User: Which surface of the target, a NinB family protein from Acinetobacter, does this 79-residue minibinder cover?

Target: MNQAVFPIPNHTEIAKVINYLNLNHAKAAVEGKPLIVTISTKQIDRSAAQNRLYWKWLTQFADHVGSTKEEQHSFFKRKFLISIFNRDDAEYAEMCSAIAALKKNECEEYKAIADHVIKLTSTSKASVKQMNEYLNQIEAFCLMHGAKLLIPYDLEWCYRDGL

Starting binder: QLSLKQRKIKKALKDLLKLVYRIFYLAGGLNGAAGVDYPPYPDSNETEEERAERRAEAAKTPAAQEIRAESEKNDDSPI

This is the structural model for those sequences.
Amino acid sequence: MNQAVFPIPNHTEIAKVINYLNLNHAKAAVEGKPLIVTISTKQIDRSAAQNRLYWKWLTQFADHVGSTKEEQHSFFKRKFLISIFNRDDAEYAEMCSAIAALKKNECEEYKAIADHVIKLTSTSKASVKQMNEYLNQIEAFCLMHGAKLLIPYDLEWCYRDGL
Amino acid sequence: QLSLKQRKIKKALKDLLKLVYRIFYLAGGLNGAAGVDYPPYPDSNETEEERAERRAEAAKTPAAQEIRAESEKNDDSPI
Repeated sequence: MNQAVFPIPNHTEIAKVINYLNLNHAKAAVEGKPLIVTISTKQIDRSAAQNRLYWKWLTQFADHVGSTKEEQHSFFKRKFLISIFNRDDAEYAEMCSAIAALKKNECEEYKAIADHVIKLTSTSKASVKQMNEYLNQIEAFCLMHGAKLLIPYDLEWCYRDGL
Repeated sequence: QLSLKQRKIKKALKDLLKLVYRIFYLAGGLNGAAGVDYPPYPDSNETEEERAERRAEAAKTPAAQEIRAESEKNDDSPI
């Protein structure tokens, strides 16, 4: 999706829509692409929105520490996501045990193998619940290191009350 | 004539080969980079030069040093 999405489960969410329209309508009109508002009750893919929020947070924290979002992606996956998958997926746990055995026995290729597995480990395969846990851990970690991560207005709905 | 360490390495590699399709399953879909486009939230008016300067300054901070040190640890990671 390339559209802003605002779920409206209650009255208090209307102000976010109005604010977004106020901030963005004039620019869109000047560019010859005026905003179109679509109102529907169609279910919105929460997993996709969580992934979008994740990349915005990676960018914010990478800027905070003078890094790139791709480097922070690998860092957080190694620190938090692999543990979640190791806990929740028996085959993933077997893979982690095999890689740990490579490290324990001083396999020269261990780091290259581990780095590739981390690169191939995808957040798109996390459930909504797993992704929410991952985002909570990232938020807490970043705050501990001096970064208050900001949630864009159009993505607040996908990151729920568990802040 | 394999040493004990070489036998353990060989076993671990065989275990990984049994899981190769699982590894590719977890690699399926987009590579985890911004694969879903939402309309841009207005984050910043910075030029590329201003961003590069801010990033260079941030890399010198104690927070950046802590993160680089954290990256070199493997204390709680399963791998």

Advisor: It covers a broad, mostly helical surface. Binder helix 1 lies along target Glu91, Met95 and Leu102, and the following loop passes Ser122. Helix 2 meets target Gly66, helix 3 reaches Phe61, Phe75 and Phe141, and the tail rests on Ile82. The structures are computed, and every effect on binding comes from a calculated assessment of the interface rather than an experiment. Each mutant is built from and compared with the reference, the best design so far.

User: What does p.Tyr25His/p.Pro78Gln do to the binder?

Advisor: Tyr25 touches target Lys125, and tail Pro78 sits against target Ile82, Ser83, Asn86 and Cys96. Predicted affinity is about unchanged. Neither new residue holds a steady contact, but the binder shifts, and new helix 1 contacts may compensate.

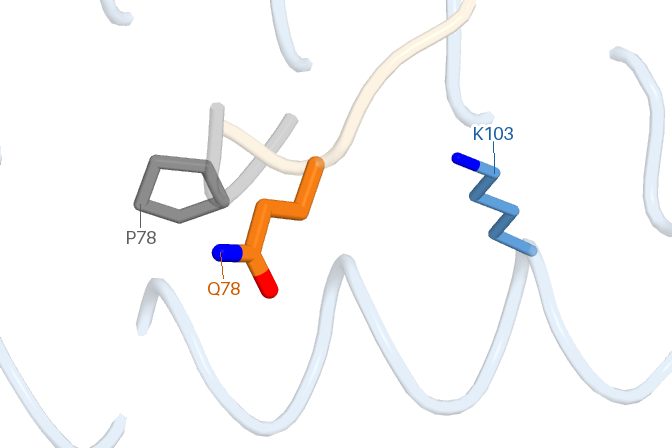
Binder p.Pro78Gln is shown with target Lys103, the old binder overlaid on the new pose, with the old side chain gray, the new orange and the target blue. Throughout, dashed lines are the polar contacts of just the one model drawn; the text goes by what most predictions agree on, which may be fewer bonds.

User: And p.Leu26Tyr/p.Ala27Leu/p.Ala34Val, in the loop?

Advisor: Leu26 contacts target Tyr92, Ser122 and Lys125, Ala27 meets target Leu120, and Ala34 has no steady partner. The mutant ranks about level. Both backbone hydrogen bonds at 26 and 27 disappear, but Leu27 takes over packing against target Tyr92, perhaps offsetting them.

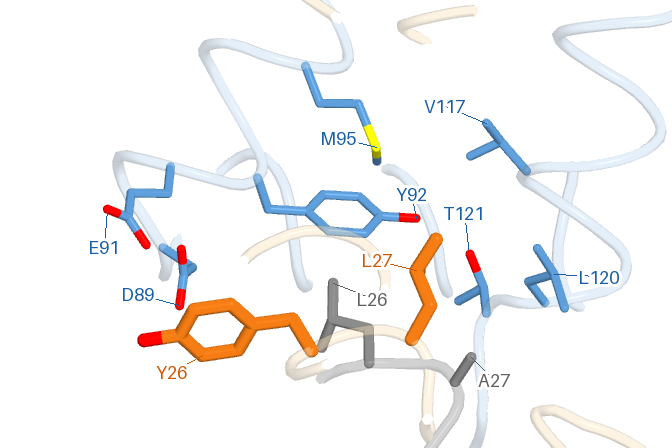
Binder p.Leu26Tyr/p.Ala27Leu appears with target Asp89, Tyr92 and Leu120.

User: What about p.Ala12Arg/p.Gly28Lys?

Advisor: Ala12 in helix 1 nestles against target Ala98 and Leu102, while loop Gly28 grazes target Ser122, Ser124 and Lys125. Predicted affinity falls. The mutant cannot be placed reliably, so crowding by the long, charged side chains is only a guess.

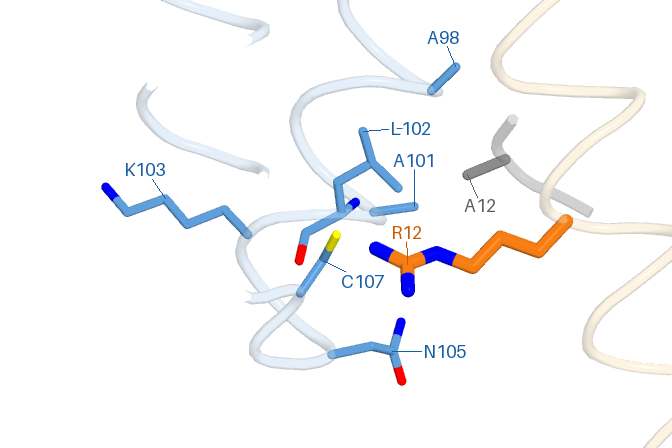
Binder p.Ala12Arg is overlaid on the earlier pose, beside target Ala98 and Leu102.

User: How does p.Ala34Leu/p.Pro40Ser fare?

Advisor: Neither original loop residue has a steady partner. The ranking hardly moves. Leu34 stays free and Ser40 only brushes target Lys69, probably too little to matter.

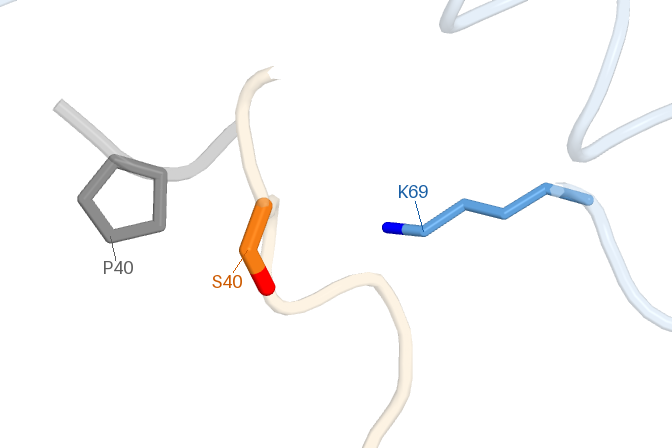
Binder p.Pro40Ser is shown near target Lys69, with the old binder overlaid on the new pose.

User: And p.Leu16Ile/p.Ala64Gly?

Advisor: Leu16 in helix 1 touches target Met95, Ala98 and Ile99, and Ala64 in helix 3 touches target Val65. There is a large predicted gain, and this becomes the reference. The binder shifts, with Ile16 meeting target Ala98, Ile99, Leu102 and Ile113, and Gly64 just skimming Val65. Isoleucine's branching may fit this hydrophobic patch better, and glycine may let helix 3 settle, but their effects cannot be separated.

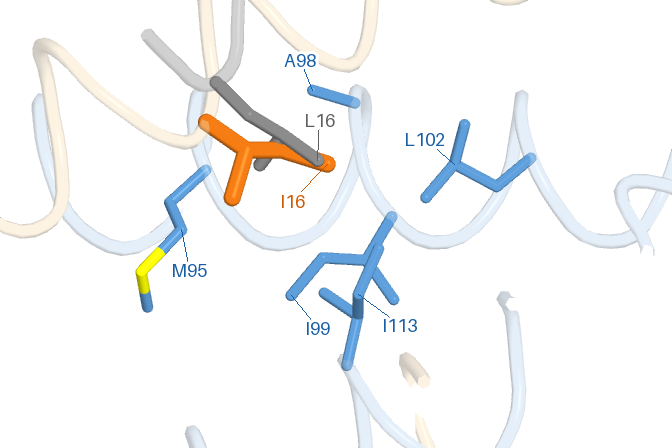
Binder p.Leu16Ile is shown among target Met95, Ala98, Ile99, Leu102 and Ile113.

User: What comes of p.Gly35Glu/p.Asn74Val?

Advisor: Loop Gly35 grazes target Ser122, Ser124 and Lys125, while tail Asn74 touches target Arg78 and hydrogen-bonds to Lys103. Predicted affinity holds roughly steady. Glu35 finds no lasting partner and Val74 loses the hydrogen bond, which suggests that bond contributes little.

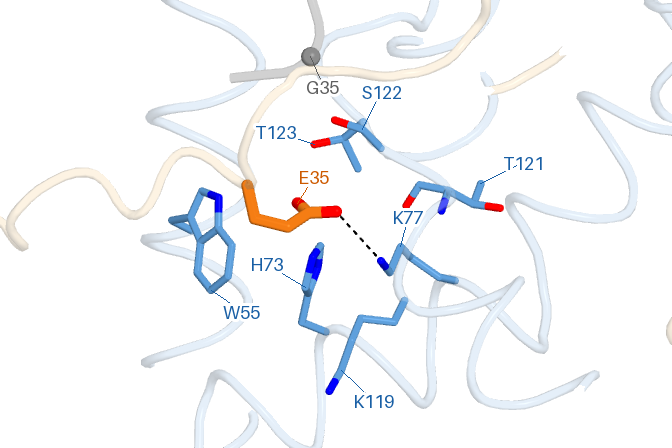
Binder p.Gly35Glu appears with target His73, Lys77 and Ser122, the old binder overlaid on the new pose.

User: What about p.Ile23Leu/p.Pro39Asn/p.Ile67Trp?

Advisor: Ile23 in helix 1 contacts target Glu91, Tyr92 and Met95, and loop Pro39 has no steady contact. Ile67 in helix 3 meets target Phe61, Val65, Phe141 and His145. This mutant ranks better and is carried forward as the reference. Leu23 keeps the same partners, and Asn39 reaches target Trp55. Trp67 gives up target His145 but adds Ser67, Glu71, Gln72 and Phe75. Its broad ring plausibly fills this aromatic site better, though all three substitutions may contribute.

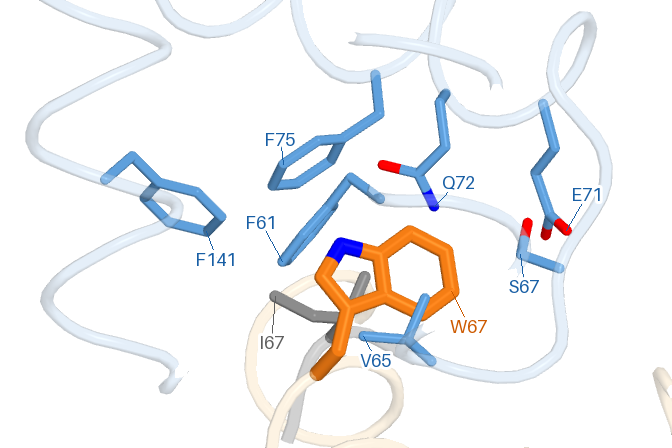
Binder p.Ile67Trp is shown among target Phe61, Val65, Gln72, Phe75 and Phe141.

User: And p.Asp37Glu/p.Ala59Ser/p.Trp67Gln?

Advisor: Loop Asp37 hydrogen-bonds to target His73, Ser122 and Thr123 and forms a salt bridge with Lys77. Ala59 in helix 2 touches target Gly66, and binder Trp67 occupies the aromatic site. The result is a predicted loss. The longer Glu37 loses the bonds to target Ser122 and Thr123, Ser59 makes only glancing contact, and Gln67 misses target Phe61 and Phe141. Either lost bonding or thinner packing could be responsible.

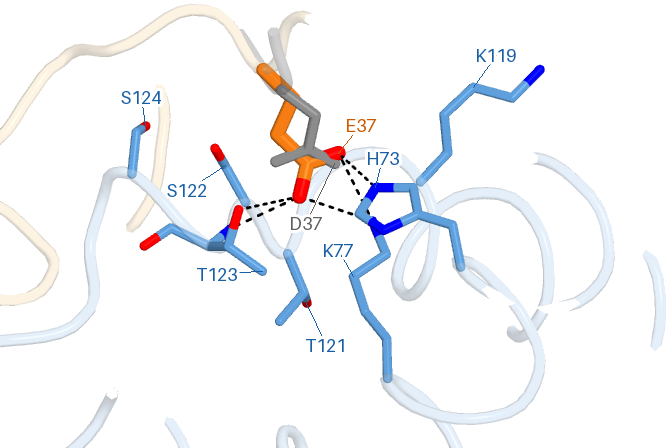
Binder p.Asp37Glu is shown with target His73, Lys77, Ser122 and Thr123.

User: How does p.Leu23Phe/p.Val36Trp/p.Ala58Phe do?

Advisor: Leu23 lies against target Glu91, Tyr92 and Met95. Loop Val36 skims target Ser122 and Ser124, and Ala58 in helix 2 skims target Asp63 through Gly66. Predicted affinity falls. Phe23 keeps its partners, Trp36 reaches target Leu120, and Phe58 meets target His64 and Val65. However, binder Asp43 and Arg55 lose contacts, so the added bulk may displace other parts of the interface.

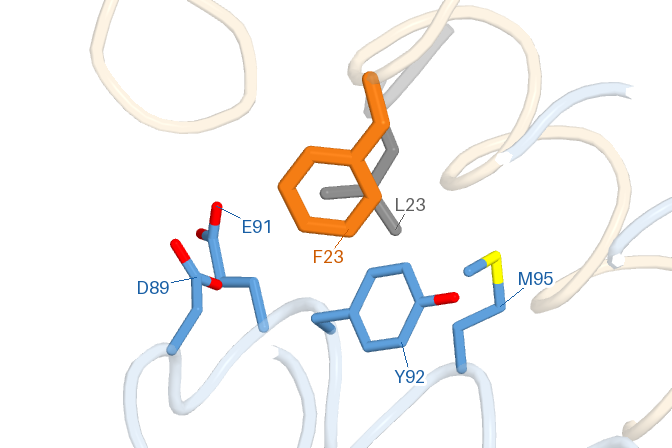
Binder p.Leu23Phe appears beside target Glu91, Tyr92 and Met95.

User: What about p.Ile9Leu/p.Leu30Tyr/p.Gly64Pro?

Advisor: Ile9 in helix 1 touches target Asn105 and Cys107, loop Leu30 touches target Tyr92, and Gly64 lies by target Val65. The mutant ranks far worse. Leu9 trades target Cys107 for Leu102, Tyr30 hydrogen-bonds to target Asp89, and Pro64 has no steady contact. Binder Asp37 loses its bonds to target Ser122 and Thr123. Proline may distort helix 3, or tyrosine may pull the loop out of place.

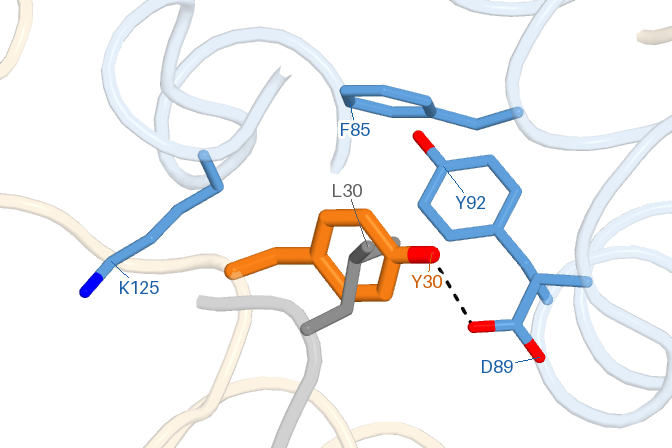
Binder p.Leu30Tyr is shown with target Phe85, Asp89, Tyr92 and Lys125.

User: And p.Asp43Ser/p.Ala63Tyr/p.Glu70Gln?

Advisor: Loop Asp43 pairs with target Lys69. In helix 3, Ala63 touches target His64, and Glu70 pairs with target Lys79 and touches Phe141. Predicted affinity drops. Tyr63 adds target His145 and Gly146, and Gln70 hydrogen-bonds to that histidine, but both salt bridges vanish, which may outweigh the additions.

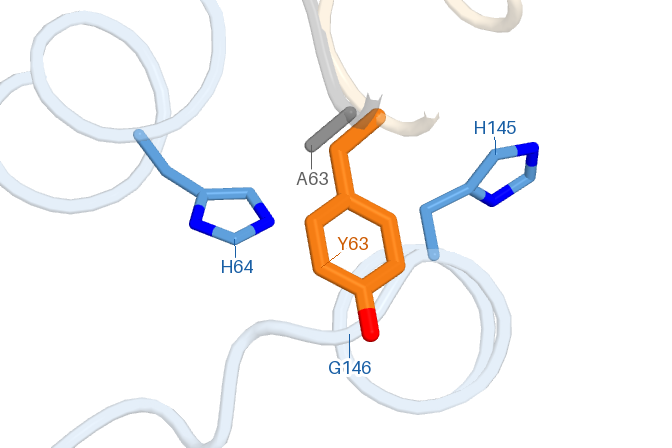
Binder p.Ala63Tyr appears with target His64, His145 and Gly146.

User: What happens with p.Asn31Tyr/p.Ile79Pro?

Advisor: Loop Asn31 touches target Lys125. Terminal Ile79 sits among target Ile82, Cys96, Ile99, Ala114 and Val117, its backbone bonding to Arg78 and Tyr110. This brings a predicted loss. Tyr31 moves to target Leu120, while Pro79 loses both hydrogen bonds along with target Cys96 and Val117, probably loosening the tail.

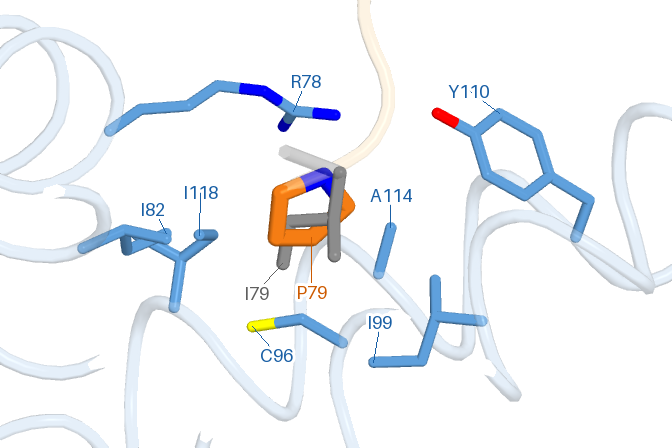
Binder p.Ile79Pro is shown among target Arg78, Ile82, Cys96, Ile99 and Tyr110.

User: And p.Lys5Phe/p.Val36Ser/p.Ser71Ile?

Advisor: Lys5 in helix 1 touches target Asn105 and pairs with Glu106. Val36 skims target Ser122 and Ser124, and Ser71 in helix 3 touches target Phe75. The mutant ranks worse. Ser36 and Ile71 keep the same partners, but Phe5 cannot form the salt bridge, one plausible cause. Binder Trp67 also slips off target Glu71 and Phe141.

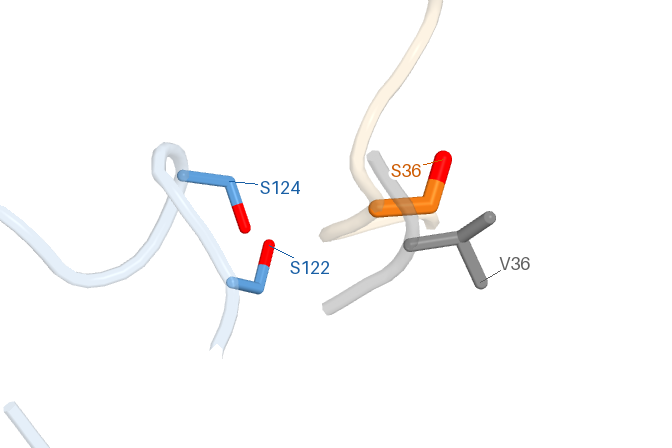
Binder p.Val36Ser appears with target Ser122 and Ser124, the old binder overlaid on the new pose.

User: What does p.Leu23Ile/p.Gly64Ala/p.Trp67Ile do?

Advisor: It restores three starting residues, replacing Leu23 by target Met95, Gly64 by target Val65, and Trp67 in the aromatic site. Predicted affinity falls. Ile23 keeps the same partners and Ala64 presses on target Val65, while Ile67 reaches only target Phe61, Val65 and His145. That supports a large ring at 67 without isolating its effect.

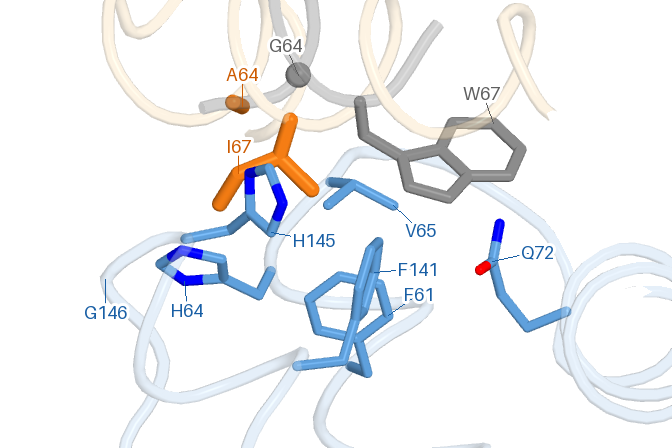
Binder p.Gly64Ala/p.Trp67Ile is shown with target Phe61, Val65, Phe141 and His145.

User: How about p.Ile16Phe/p.Pro40Trp/p.Arg55Leu?

Advisor: Ile16 fills the patch around target Ile99, loop Pro40 touches target Arg52 and Trp55, and Arg55 in helix 2 runs along target Gly66, Ser67 and Thr68. The predicted loss is large. The binder shifts, leaving Phe16 without steady contact, Trp40 grazing target Asn2, and Leu55 touching only target Gly66. Phenylalanine may be too bulky for the patch, although all three sites suffer.

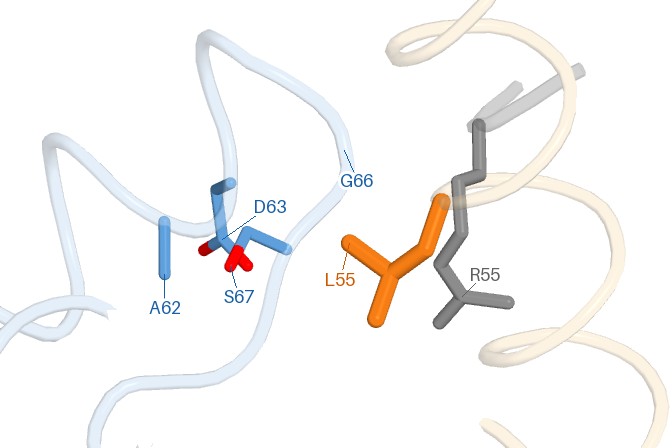
Binder p.Arg55Leu appears with target Asp63, Gly66 and Ser67, the old binder overlaid on the new pose.

User: And p.Phe24Glu/p.Val36Tyr/p.Arg55Thr?

Advisor: Phe24 in helix 1 rests on target Met95 and Leu120, Val36 skims two target serines, and Arg55 follows target Gly66 through Thr68. Predicted affinity falls sharply. Glu24 hydrogen-bonds to target His116 but leaves Met95, Tyr36 makes only light contacts, and Thr55 loses target Thr68. A charge on this hydrophobic face may unsettle nearby packing, since binder Leu23 and Leu30 both lose target Tyr92.

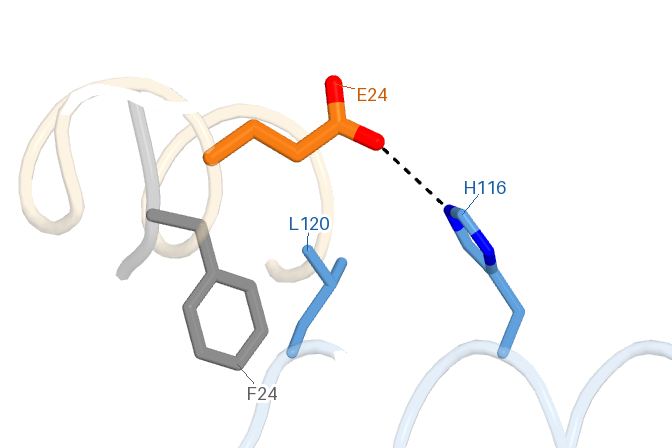
Binder p.Phe24Glu is shown with target His116 and Leu120, the old binder overlaid on the new pose.

User: What about p.Val20Ile/p.Leu30Ile/p.Asp43Asn?

Advisor: Val20 in helix 1 brushes target Met95, Val117 and Leu120, Leu30 touches target Tyr92, and Asp43 pairs with target Lys69. The mutant ranks about the same, so the reference stands. Ile20 settles against target Val117 and Ile30 adds target Phe85 and Lys125, perhaps balancing the salt bridge that Asn43 gives up.

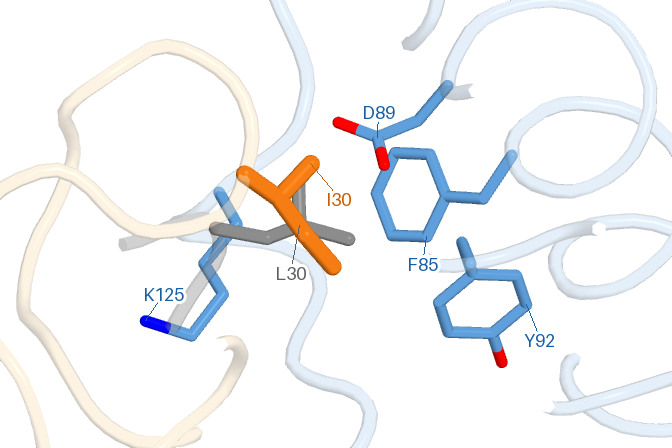
Binder p.Leu30Ile appears with target Phe85, Asp89, Tyr92 and Lys125.

User: Which design ranks best overall?

Advisor: The one carrying p.Leu16Ile/p.Ile23Leu/p.Pro39Asn/p.Ala64Gly/p.Ile67Trp. It ranks far better than the start, and its interface is predicted with confidence.

Its sequence is: QLSLKQRKIKKALKDILKLVYRLFYLAGGLNGAAGVDYNPYPDSNETEEERAERRAEAAKTPAGQEWRAESEKNDDSPI

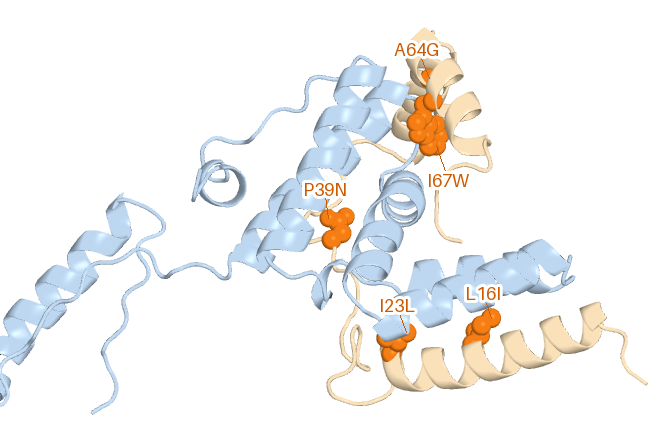
The whole complex shows the target in pale blue and the binder in pale orange, with side chains that differ from the start as orange spheres.

User: What does this target want from a binder?

Advisor: The predictions favor a hydrophobic face on binder helix 1, with Ile16, Leu23 and Phe24 covering the surface around target Met95 and Ile99. On helix 3 they favor tiny Gly64 and broad, aromatic Trp67, which meets the target's phenylalanines, and at the tail a branched, hydrophobic Ile79. Polar support comes from the binder's short, acidic Asp37, its long Arg55, and Lys5 and Glu70 facing opposite charges.

They disfavor proline at binder positions 64 and 79, charge at 12 and 24, and aromatic bulk at 16 and 23. Added contacts alone do not ensure a predicted gain. Because every mutant combines substitutions, each preference at a single position remains an inference.